# Mutational analysis of a minibinder against a Sphingomonadales antitoxin

The target is a Sphingomonadales protein from a family of antitoxin components of toxin-antitoxin systems. The site lies toward its C-terminus and includes both helices and loops. The binder is a three-helix minibinder of 67 residues.

Target sequence: MSVERIQELLGGEGLTGPLHNERDIVRLVRRGLPTQAVDHFLSTSGISFNALEPKVLSLRTFKRRKKLEQLLEQDESDRMLRVVGIVAAAEETFGSAEKAQEWLNRCSRALDGETPIAMADTDRGARAVEALLGRIGHGIAA

Starting binder: MTIEEIKKEFIELAEDYAKNGGSMTDEQYQAAVERMFELREMFVPQASSEADKEFIKYMIDVFGKVN

Backbone model:
């Protein structure tokens, strides 16, 4: 996974601060994502808010935070960063943002009929998606 | 297996999945997917031409569809 791509998907350094490594991502999650970073992610990735709701992020809560100019809470930001990380990993695996978006929104038989995005509501679910992407891409770098 | 034999079998599996995947049992599905991965393991060490590299991209697309 590319930390650079994660920063780009979230609207760049101006919205996330500089991200160089996983420790910076941890700090970002603890600090809380601005709603503008989520908006940028949705517009750039082609992921709809419906794909996140309700397991990753509630629309009602998101709209309230946007109106009040609040950062996302730590748990909300953590789930969002899991989704963004999965998008970045899928883009790397398929070599195309379009192909990644198609895969991310499709129900996966390997994931017992869940979409990859829906799996990101838990750490274990996100790890399962990452393992599946690793299997899909394994041996290709050779 | 030769490069051409691997490509042929992989394409046949991919086309069969596209036509019949919805009616596959879990056992049939797992066997097909495992064979596809096995074919990739045989293909990648032999792949050298630009056409072979393009076929690897095709394999990734199929793996996305079946997984």
């Amino acid at each position: 996974m590319s930390v650079e791509r994660i920063q780009e998907l979230l609207g760049g350094e101006g919205l996330t601060g500089p991200l160089h490594n996983e420790r910076d991502i941890v700090r970002l999650v603890r600090r809380g994502l601005p709603t503008q970073a989520v908006d940028h992610f949705l517009s750039t990735s082609g992921i709809s808010f419906n794909a996140l709701e309700p397991k990753v992020l509630s629309l009602r809560t998101f709209k309230r935070r946007k109106k009040l100019e609040q950062l996302l809470e730590q748990d909300e930001s953590d789930r969002m960063l899991r989704v963004v990380g999965i998008v970045a990993a899928a883009e790397e695996t398929f070599g195309s943002a379009e192909k990644a978006q198609e895969w991310l929104n499709r129900c996966s038989r390997a994931l017992d009929g869940e979409t990859p995005i829906a799996m990101a509501d838990t750490d274990r679910g996100a790890r399962a998606v990452e393992a599946l992407l690793g299997r899909i891409g394994h041996g290709i770098a050779a | 297996m030769t490069i051409e034999e691997i490509k042929k079998e992989f394409i046949e599996l991919a086309e069969d999945y596209a036509k019949n995947g919805g009616s596959m049992t879990d056992e049939q599905y797992q066997a097909a997917v495992e064979r596809m991965f096995e074919l990739r393991e045989m293909f990648v060490p032999q792949a050298s031409s630009e056409a072979d590299k393009e076929f690897i991209k095709y394999m990734i697309d199929v793996f996305g569809k079946v997984n």

All structures and binding outcomes here are computed predictions, untested by experiment.

In the starting model, target Arg109 meets the backbone of binder Gly21, Met24 and Thr25 and the side chains of Asp26 and Tyr29. The binder's second helix presents Glu34, Phe37 and Arg40 to the target segment from Arg135 to His138. Its third helix and terminal Asn67 cover target residues that include Phe94, Lys99, Trp103, Ile136 and Ile140. Each mutant is built on the running best, initially this starting design.

## The surface around target Arg135

The first mutant changes binder Phe37 to Met and Asp61 to Glu. Relative to the running best, the pair is predicted to strongly disfavor complex formation. Glu61 preserves the salt bridge to target Lys99, but Met37 hardly reaches target Arg135, where the phenyl ring rested, and binder Glu34 loses its salt bridge to that arginine. A flat ring may suit this surface better than a flexible chain, although the two mutations are not separated.

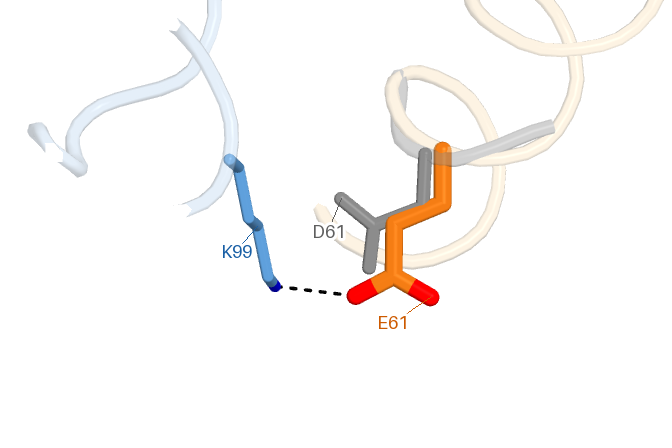
Binder Asp61 to Glu beside target Lys99, with the old side chain in gray, the new one in orange and target residues in blue. The close-ups each come from a single predicted structure, whose polar contacts are dashed; the description keeps to bonds found in a majority of the models.

A mutant with Glu41 to Gln, Lys65 to Gln and Asn67 to Phe is judged about equivalent in predicted binding, and is not kept. Positions 41 and 65 remain marginal to the interface. Phe67 retains the backbone hydrogen bond to target Ser108 and extends its packing to target Ala110 and Arg135. The Glu34 salt bridge disappears again, so its loss alone probably does not explain the first result.

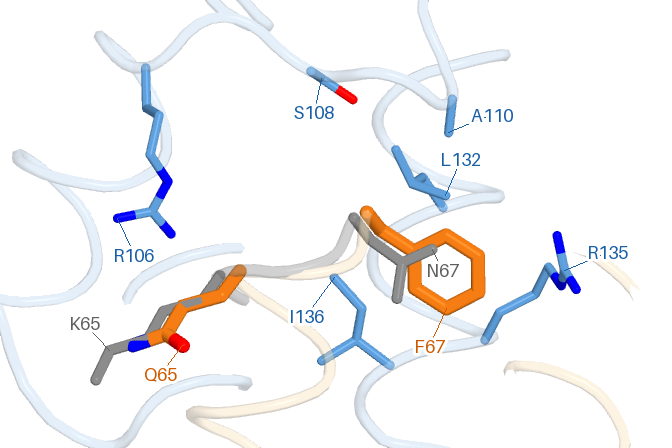
Asn67 to Phe and Lys65 to Gln, with target Arg106, Ser108, Ala110, Leu132, Arg135 and Ile136.

Evaluated together, Phe37 to Ser, Arg40 to Val and Glu41 to Leu greatly hurt predicted binding. No reliable bound arrangement emerges. The mutant lacks both the ring that lay against target Arg135 and the side chain that hydrogen-bonded to the backbone of target Arg135, Ile136 and His138, which plausibly leaves the second helix unanchored.

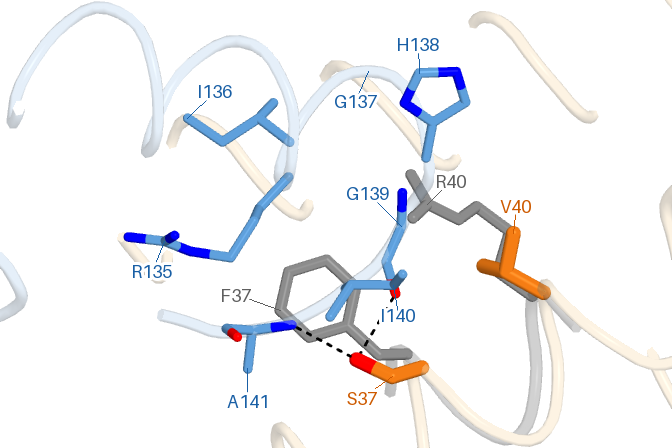
Arg40 to Val and Phe37 to Ser, with target Arg135 through Ala141.

## The target loop around Arg109

The modeled complex suggests that Met24 to Phe, in the loop after the binder's first helix, tightens binding. Residue 24 makes the same backbone hydrogen bond to target Arg109, and the only new contact is elsewhere, between binder Arg40 and target Ile140. The local contacts do not explain the gain, though the ring may steady the binder's own loop. Phe24 is carried forward.

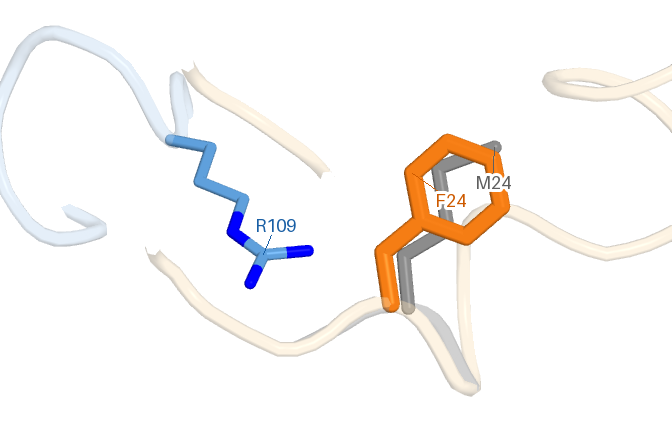
Met24 to Phe, with target Arg109.

Carrying Tyr29 to Phe and Asn67 to Ala, the binder is impaired in predicted binding. Phe29 still lies against target Arg109. Ala67 keeps the backbone bond to target Ser108 but gives up packing against Leu132 and Ile136. Contacts also shift along the helices, and binder Gly64 loses its hydrogen bond to target Trp103. The shortened terminal side chain is a possible cause, but so is the missing tyrosine hydroxyl.

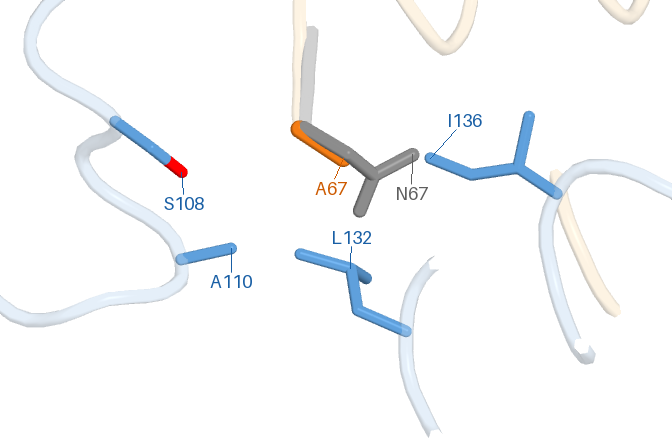
Asn67 to Ala, with target Ser108, Ala110, Leu132 and Ile136.

Asp26 to Ala with Phe37 to Leu seems, in the model, to disfavor complex formation by a wide margin. Ala26 cannot form the salt bridge to target Arg109, and Leu37 makes no lasting contact in place of the ring on target Arg135. Binder Thr25 also loses its backbone bond to target Arg109. The hold on both arginines is thus reduced at once.

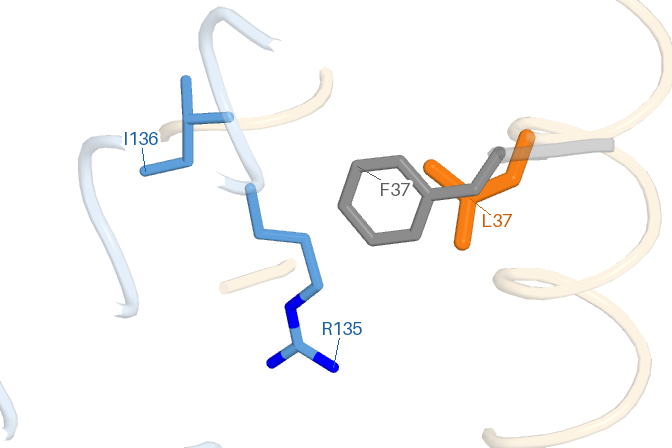
Phe37 to Leu, with target Arg135 and Ile136.

The next mutant combines Gly21 to Asp, Tyr29 to His and Ile60 to Tyr. Its predicted binding is judged far worse, and it cannot be placed on the target with confidence. Gly21 and Tyr29 both engaged target Arg109, while Ile60 sat against target Phe94 and Ile140. Reduced backbone freedom at 21, a smaller ring at 29 or crowding at 60 could each contribute.

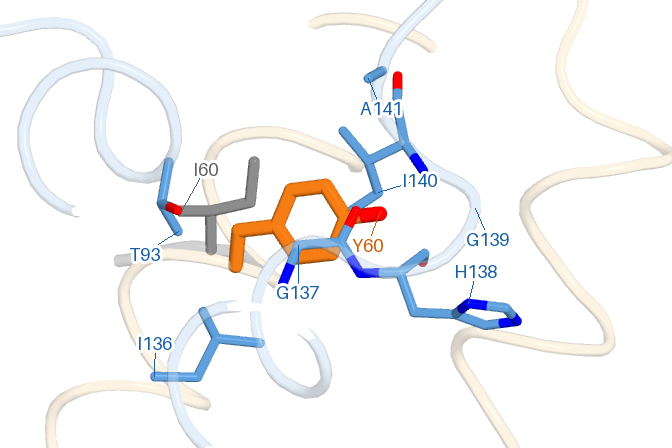
Ile60 to Tyr, superimposed on the earlier design's pose, with target Thr93 and Ile136 through Ala141.

Glu41 to His and Asn67 to Asp, evaluated as a pair, severely hurt computed binding. His41 has no stable target partner. Asp67 gains hydrogen bonds to target Trp103, Ser108, Arg109 and Ala110, but leaves Ile136. Meanwhile binder Arg40 and Ile56 lose target Ile140, and binder Thr25 loses target Arg109. The added polar contacts apparently fail to offset these losses, or the cost of removing water from a carboxylate.

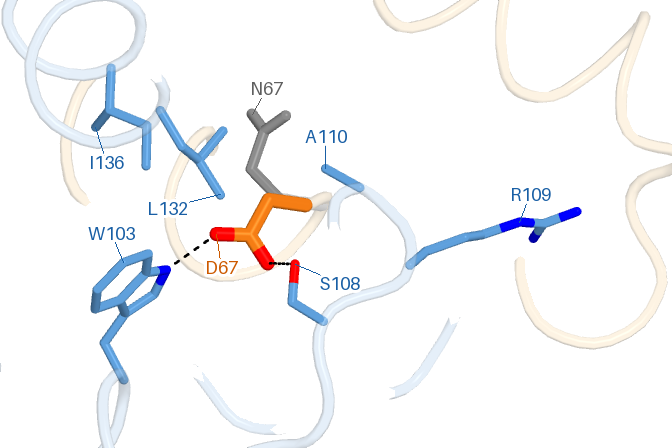
Asn67 to Asp, with target Trp103, Ser108, Arg109, Ala110, Leu132 and Ile136.

## Target Phe94 and the C-terminal segment

Modeling suggests that Glu41 to Tyr with Ile60 to Thr greatly loosens binding. The complex is too uncertain for new contacts to be assigned. Glu41 only grazed target His138, so a polar hydroxyl facing hydrophobic target Phe94 and Ile140 is the more likely problem.

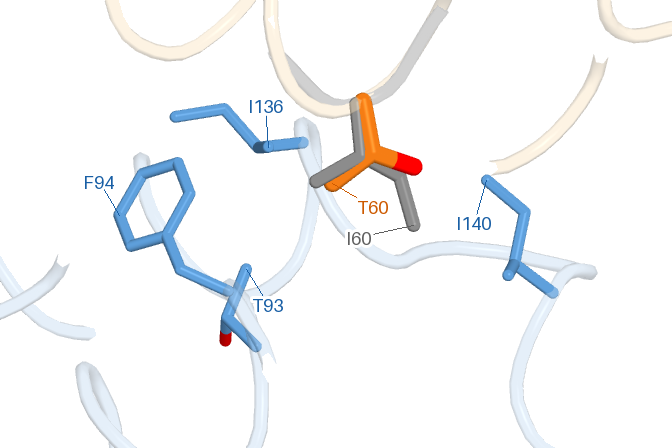
Ile60 to Thr, superimposed on the earlier design's pose, with target Thr93, Phe94, Ile136 and Ile140.

With Phe63 to Leu alone, in the third helix, the binder is essentially unchanged in predicted binding. Leucine only brushes target Ile136, but binder Phe37 now reaches that residue, amid other gains and losses. The ring at 63 appears dispensable. The running best stays as it is.

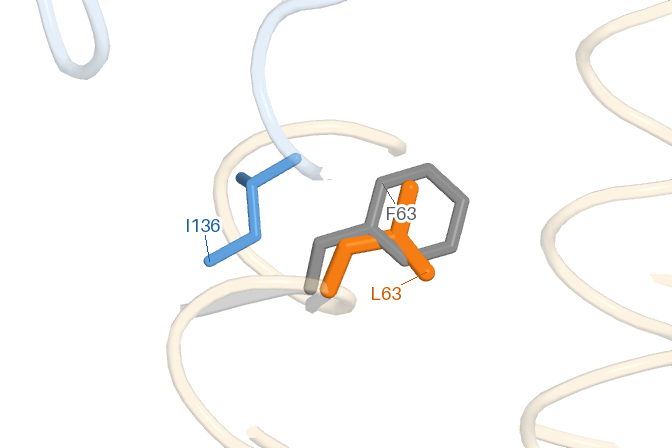
Phe63 to Leu, with target Ile136.

Relative to the running best, Arg40 to His, Glu41 to Gln and Ile60 to Val are predicted to disfavor complex formation. His40 touches target His138 and Gly139 but makes none of arginine's hydrogen bonds to the target backbone. The smaller Val60 keeps target Phe94 and loses Ile140, while Gln41 stays peripheral. Shorter reach at 40, 60 or both could account for the decline.

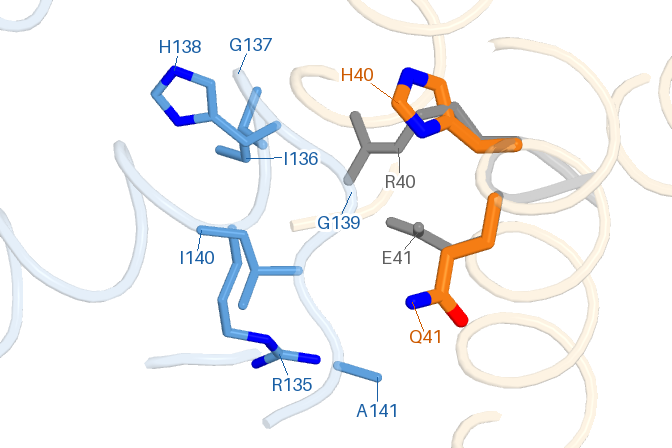
Arg40 to His and Glu41 to Gln, with target Arg135 through Ala141.

The mutant with Glu41 to His and Val44 to Glu is judged far worse in predicted binding, with no dependable placement on the target. Val44 lay at the margin of target Gly139 and Ile140. A negative charge may be unwelcome near this nonpolar patch, although His41 cannot be excluded as a cause.

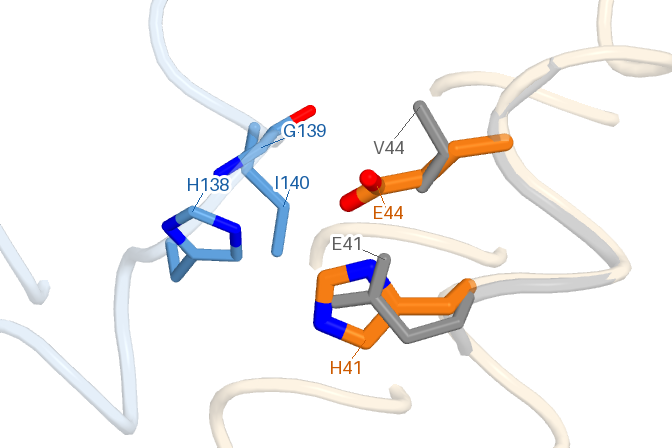
Glu41 to His and Val44 to Glu, superimposed on the earlier design's pose, with target His138, Gly139 and Ile140.

In combination, Phe24 to Trp, Phe37 to Tyr and Val44 to Ser sharply hurt predicted binding. Trp24 retains the backbone bond to target Arg109, and Tyr37 stays against target Arg135 while adding a hydrogen bond to its backbone. Ser44 loses a faint contact, and binder Arg40 leaves target Ile140. These modest changes do not explain so large a decline.

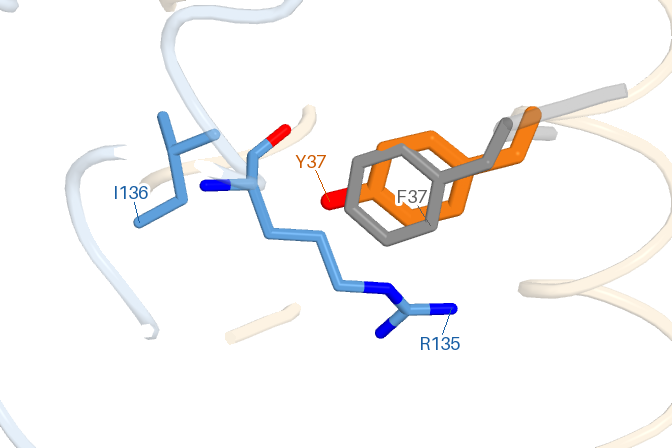
Phe37 to Tyr, with target Arg135 and Ile136.

The modeled complex indicates that Ile60 to Trp by itself loosens binding greatly. The indole still meets target Phe94 and Ile140, and adds packing and a hydrogen bond at target Thr93. However, binder Arg40 and Ile56 lose target Ile140, and binder Gly64 loses target Trp103. Tryptophan may be too bulky to let the helix seat closely, despite its own added contacts.

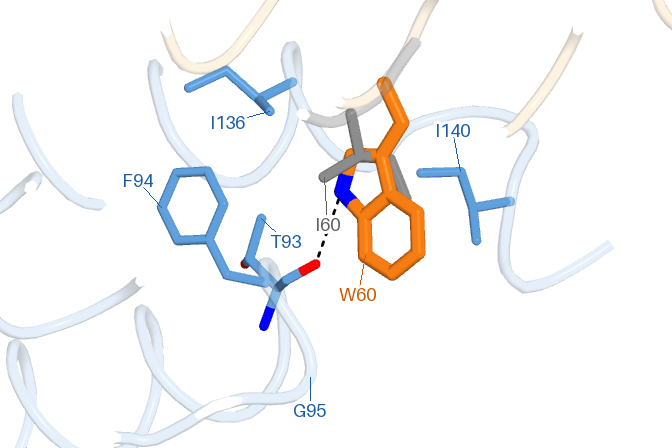
Ile60 to Trp, with target Thr93, Phe94, Gly95, Ile136 and Ile140.

## Target Ile136 and the periphery of the site

Carrying Phe24 to Val, Glu41 to Leu and Asn67 to Phe, the binder is heavily impaired in predicted binding. Val24 keeps the backbone bond to target Arg109, Leu41 has no steady partner, and Phe67 repeats the broader packing seen in an earlier, neutral mutant. The contacts offer no clear explanation. Loss of the ring at 24 would fit the benefit of introducing it, but Leu41 may also matter.

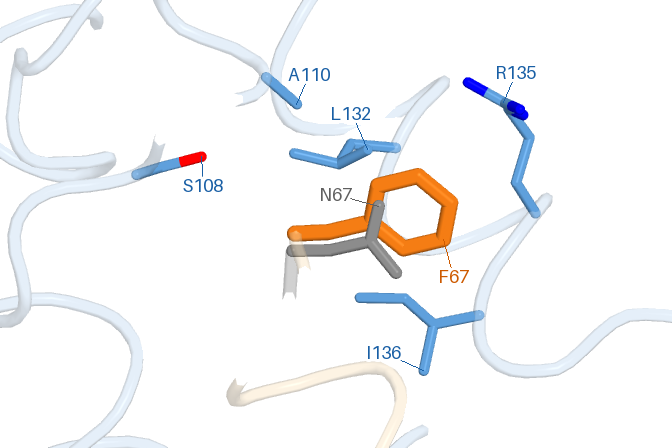
Asn67 to Phe, with target Ser108, Ala110, Leu132, Arg135 and Ile136.

Relative to the running best, Arg40 to Lys with Lys57 to Arg is predicted to favor complex formation. Lys40 preserves the hydrogen bonds to the backbone of target Arg135, Ile136 and His138. Arg57 reaches the backbone of target Thr93 and Phe94, whereas Lys57 had no stable contact. Both target patches lie at the C-terminal ends of helices, where free carbonyls generally suit a positively charged donor. The new bonds are a plausible source of the gain, though neither mutation is tested alone. Both are carried forward.

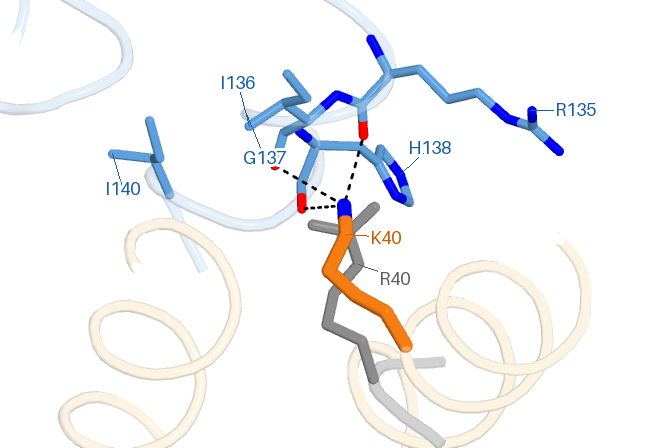
Arg40 to Lys, with target Arg135, Ile136, Gly137, His138 and Ile140.

The Ile11 to Thr mutant is judged about equivalent to the running best in predicted binding. Neither side chain at this first-helix position engages the target, and the interface contacts are unaltered. The mutation is not retained.

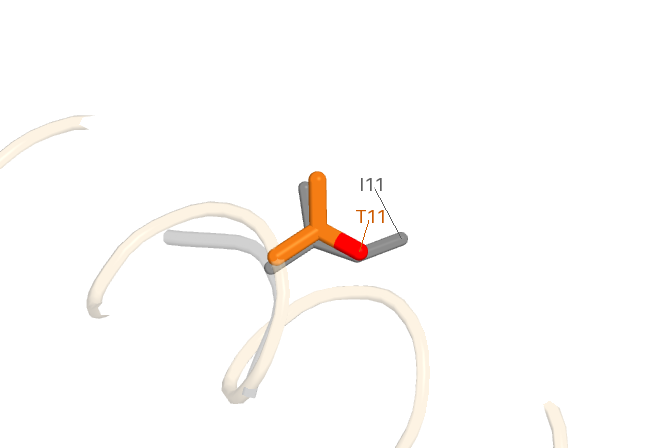
Ile11 to Thr, with no target residue near enough to be drawn.

Evaluated together, Gln46 to Arg, Met59 to Gln and Phe63 to Leu help predicted binding. Residues 46 and 59 make no persistent target contact before or after, and Leu63 takes over the packing against target Ile136. Binder Gly64 regains its hydrogen bond to target Trp103, while binder Asn67 loses target Ile136. Since Leu63 alone was neutral in an earlier background, the gain may be indirect or depend on the combination. All three mutations are kept.

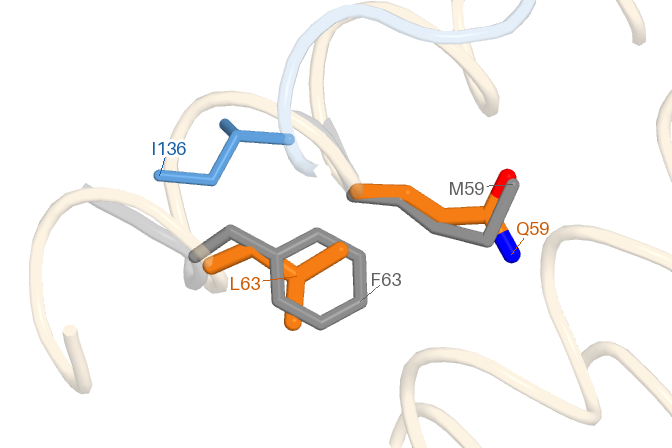
Phe63 to Leu and Met59 to Gln, with target Ile136.

## The whole interface

The best design overall carries Met24 to Phe, Arg40 to Lys, Gln46 to Arg, Lys57 to Arg, Met59 to Gln and Phe63 to Leu. Its predicted binding is far better than that of the start, and its interface is modeled with confidence.

Final binder: MTIEEIKKEFIELAEDYAKNGGSFTDEQYQAAVERMFELKEMFVPRASSEADKEFIRYQIDVLGKVN

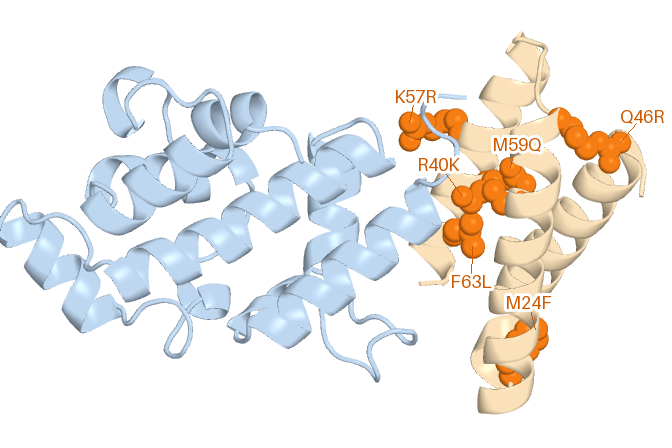
The final complex, with the target in pale blue, the binder in pale orange and side chains that differ from the start as orange spheres.

The predictions favor a hydrophobic center of moderate bulk. Binder Ile60 fits against target Thr93, Phe94, Ile136, Gly137 and Ile140, supported by leucine or phenylalanine at binder position 63. Every mutant replacing Ile60 fares worse, although only tryptophan is tested alone. Phenylalanine is likewise preferred at binder position 37, against target Arg135 and Ile136, with the caveat that its replacements all come with other mutations.

Around this center, the predictions favor long, positively charged donors at binder positions 40 and 57, directed at the backbone where target helices end. They also favor phenylalanine at 24, in a binder loop whose backbone holds target Arg109 together with binder Asp26 and Tyr29. Binder Glu34 and Asp61 pair with target Arg135 and Lys99, and the backbone of binder Gly64 and Asn67 bonds to target Trp103, Arg106 and Ser108.

The models argue against a bulky ring at binder position 60 and, less directly, against a polar residue there, short side chains at 40, removal of Asp26 or Phe37, and acidic residues at 44 or 67. Additional hydrogen bonds are no guarantee of better predicted binding: the favored designs keep Phe37, Ile60 and a basic residue at 40 in place.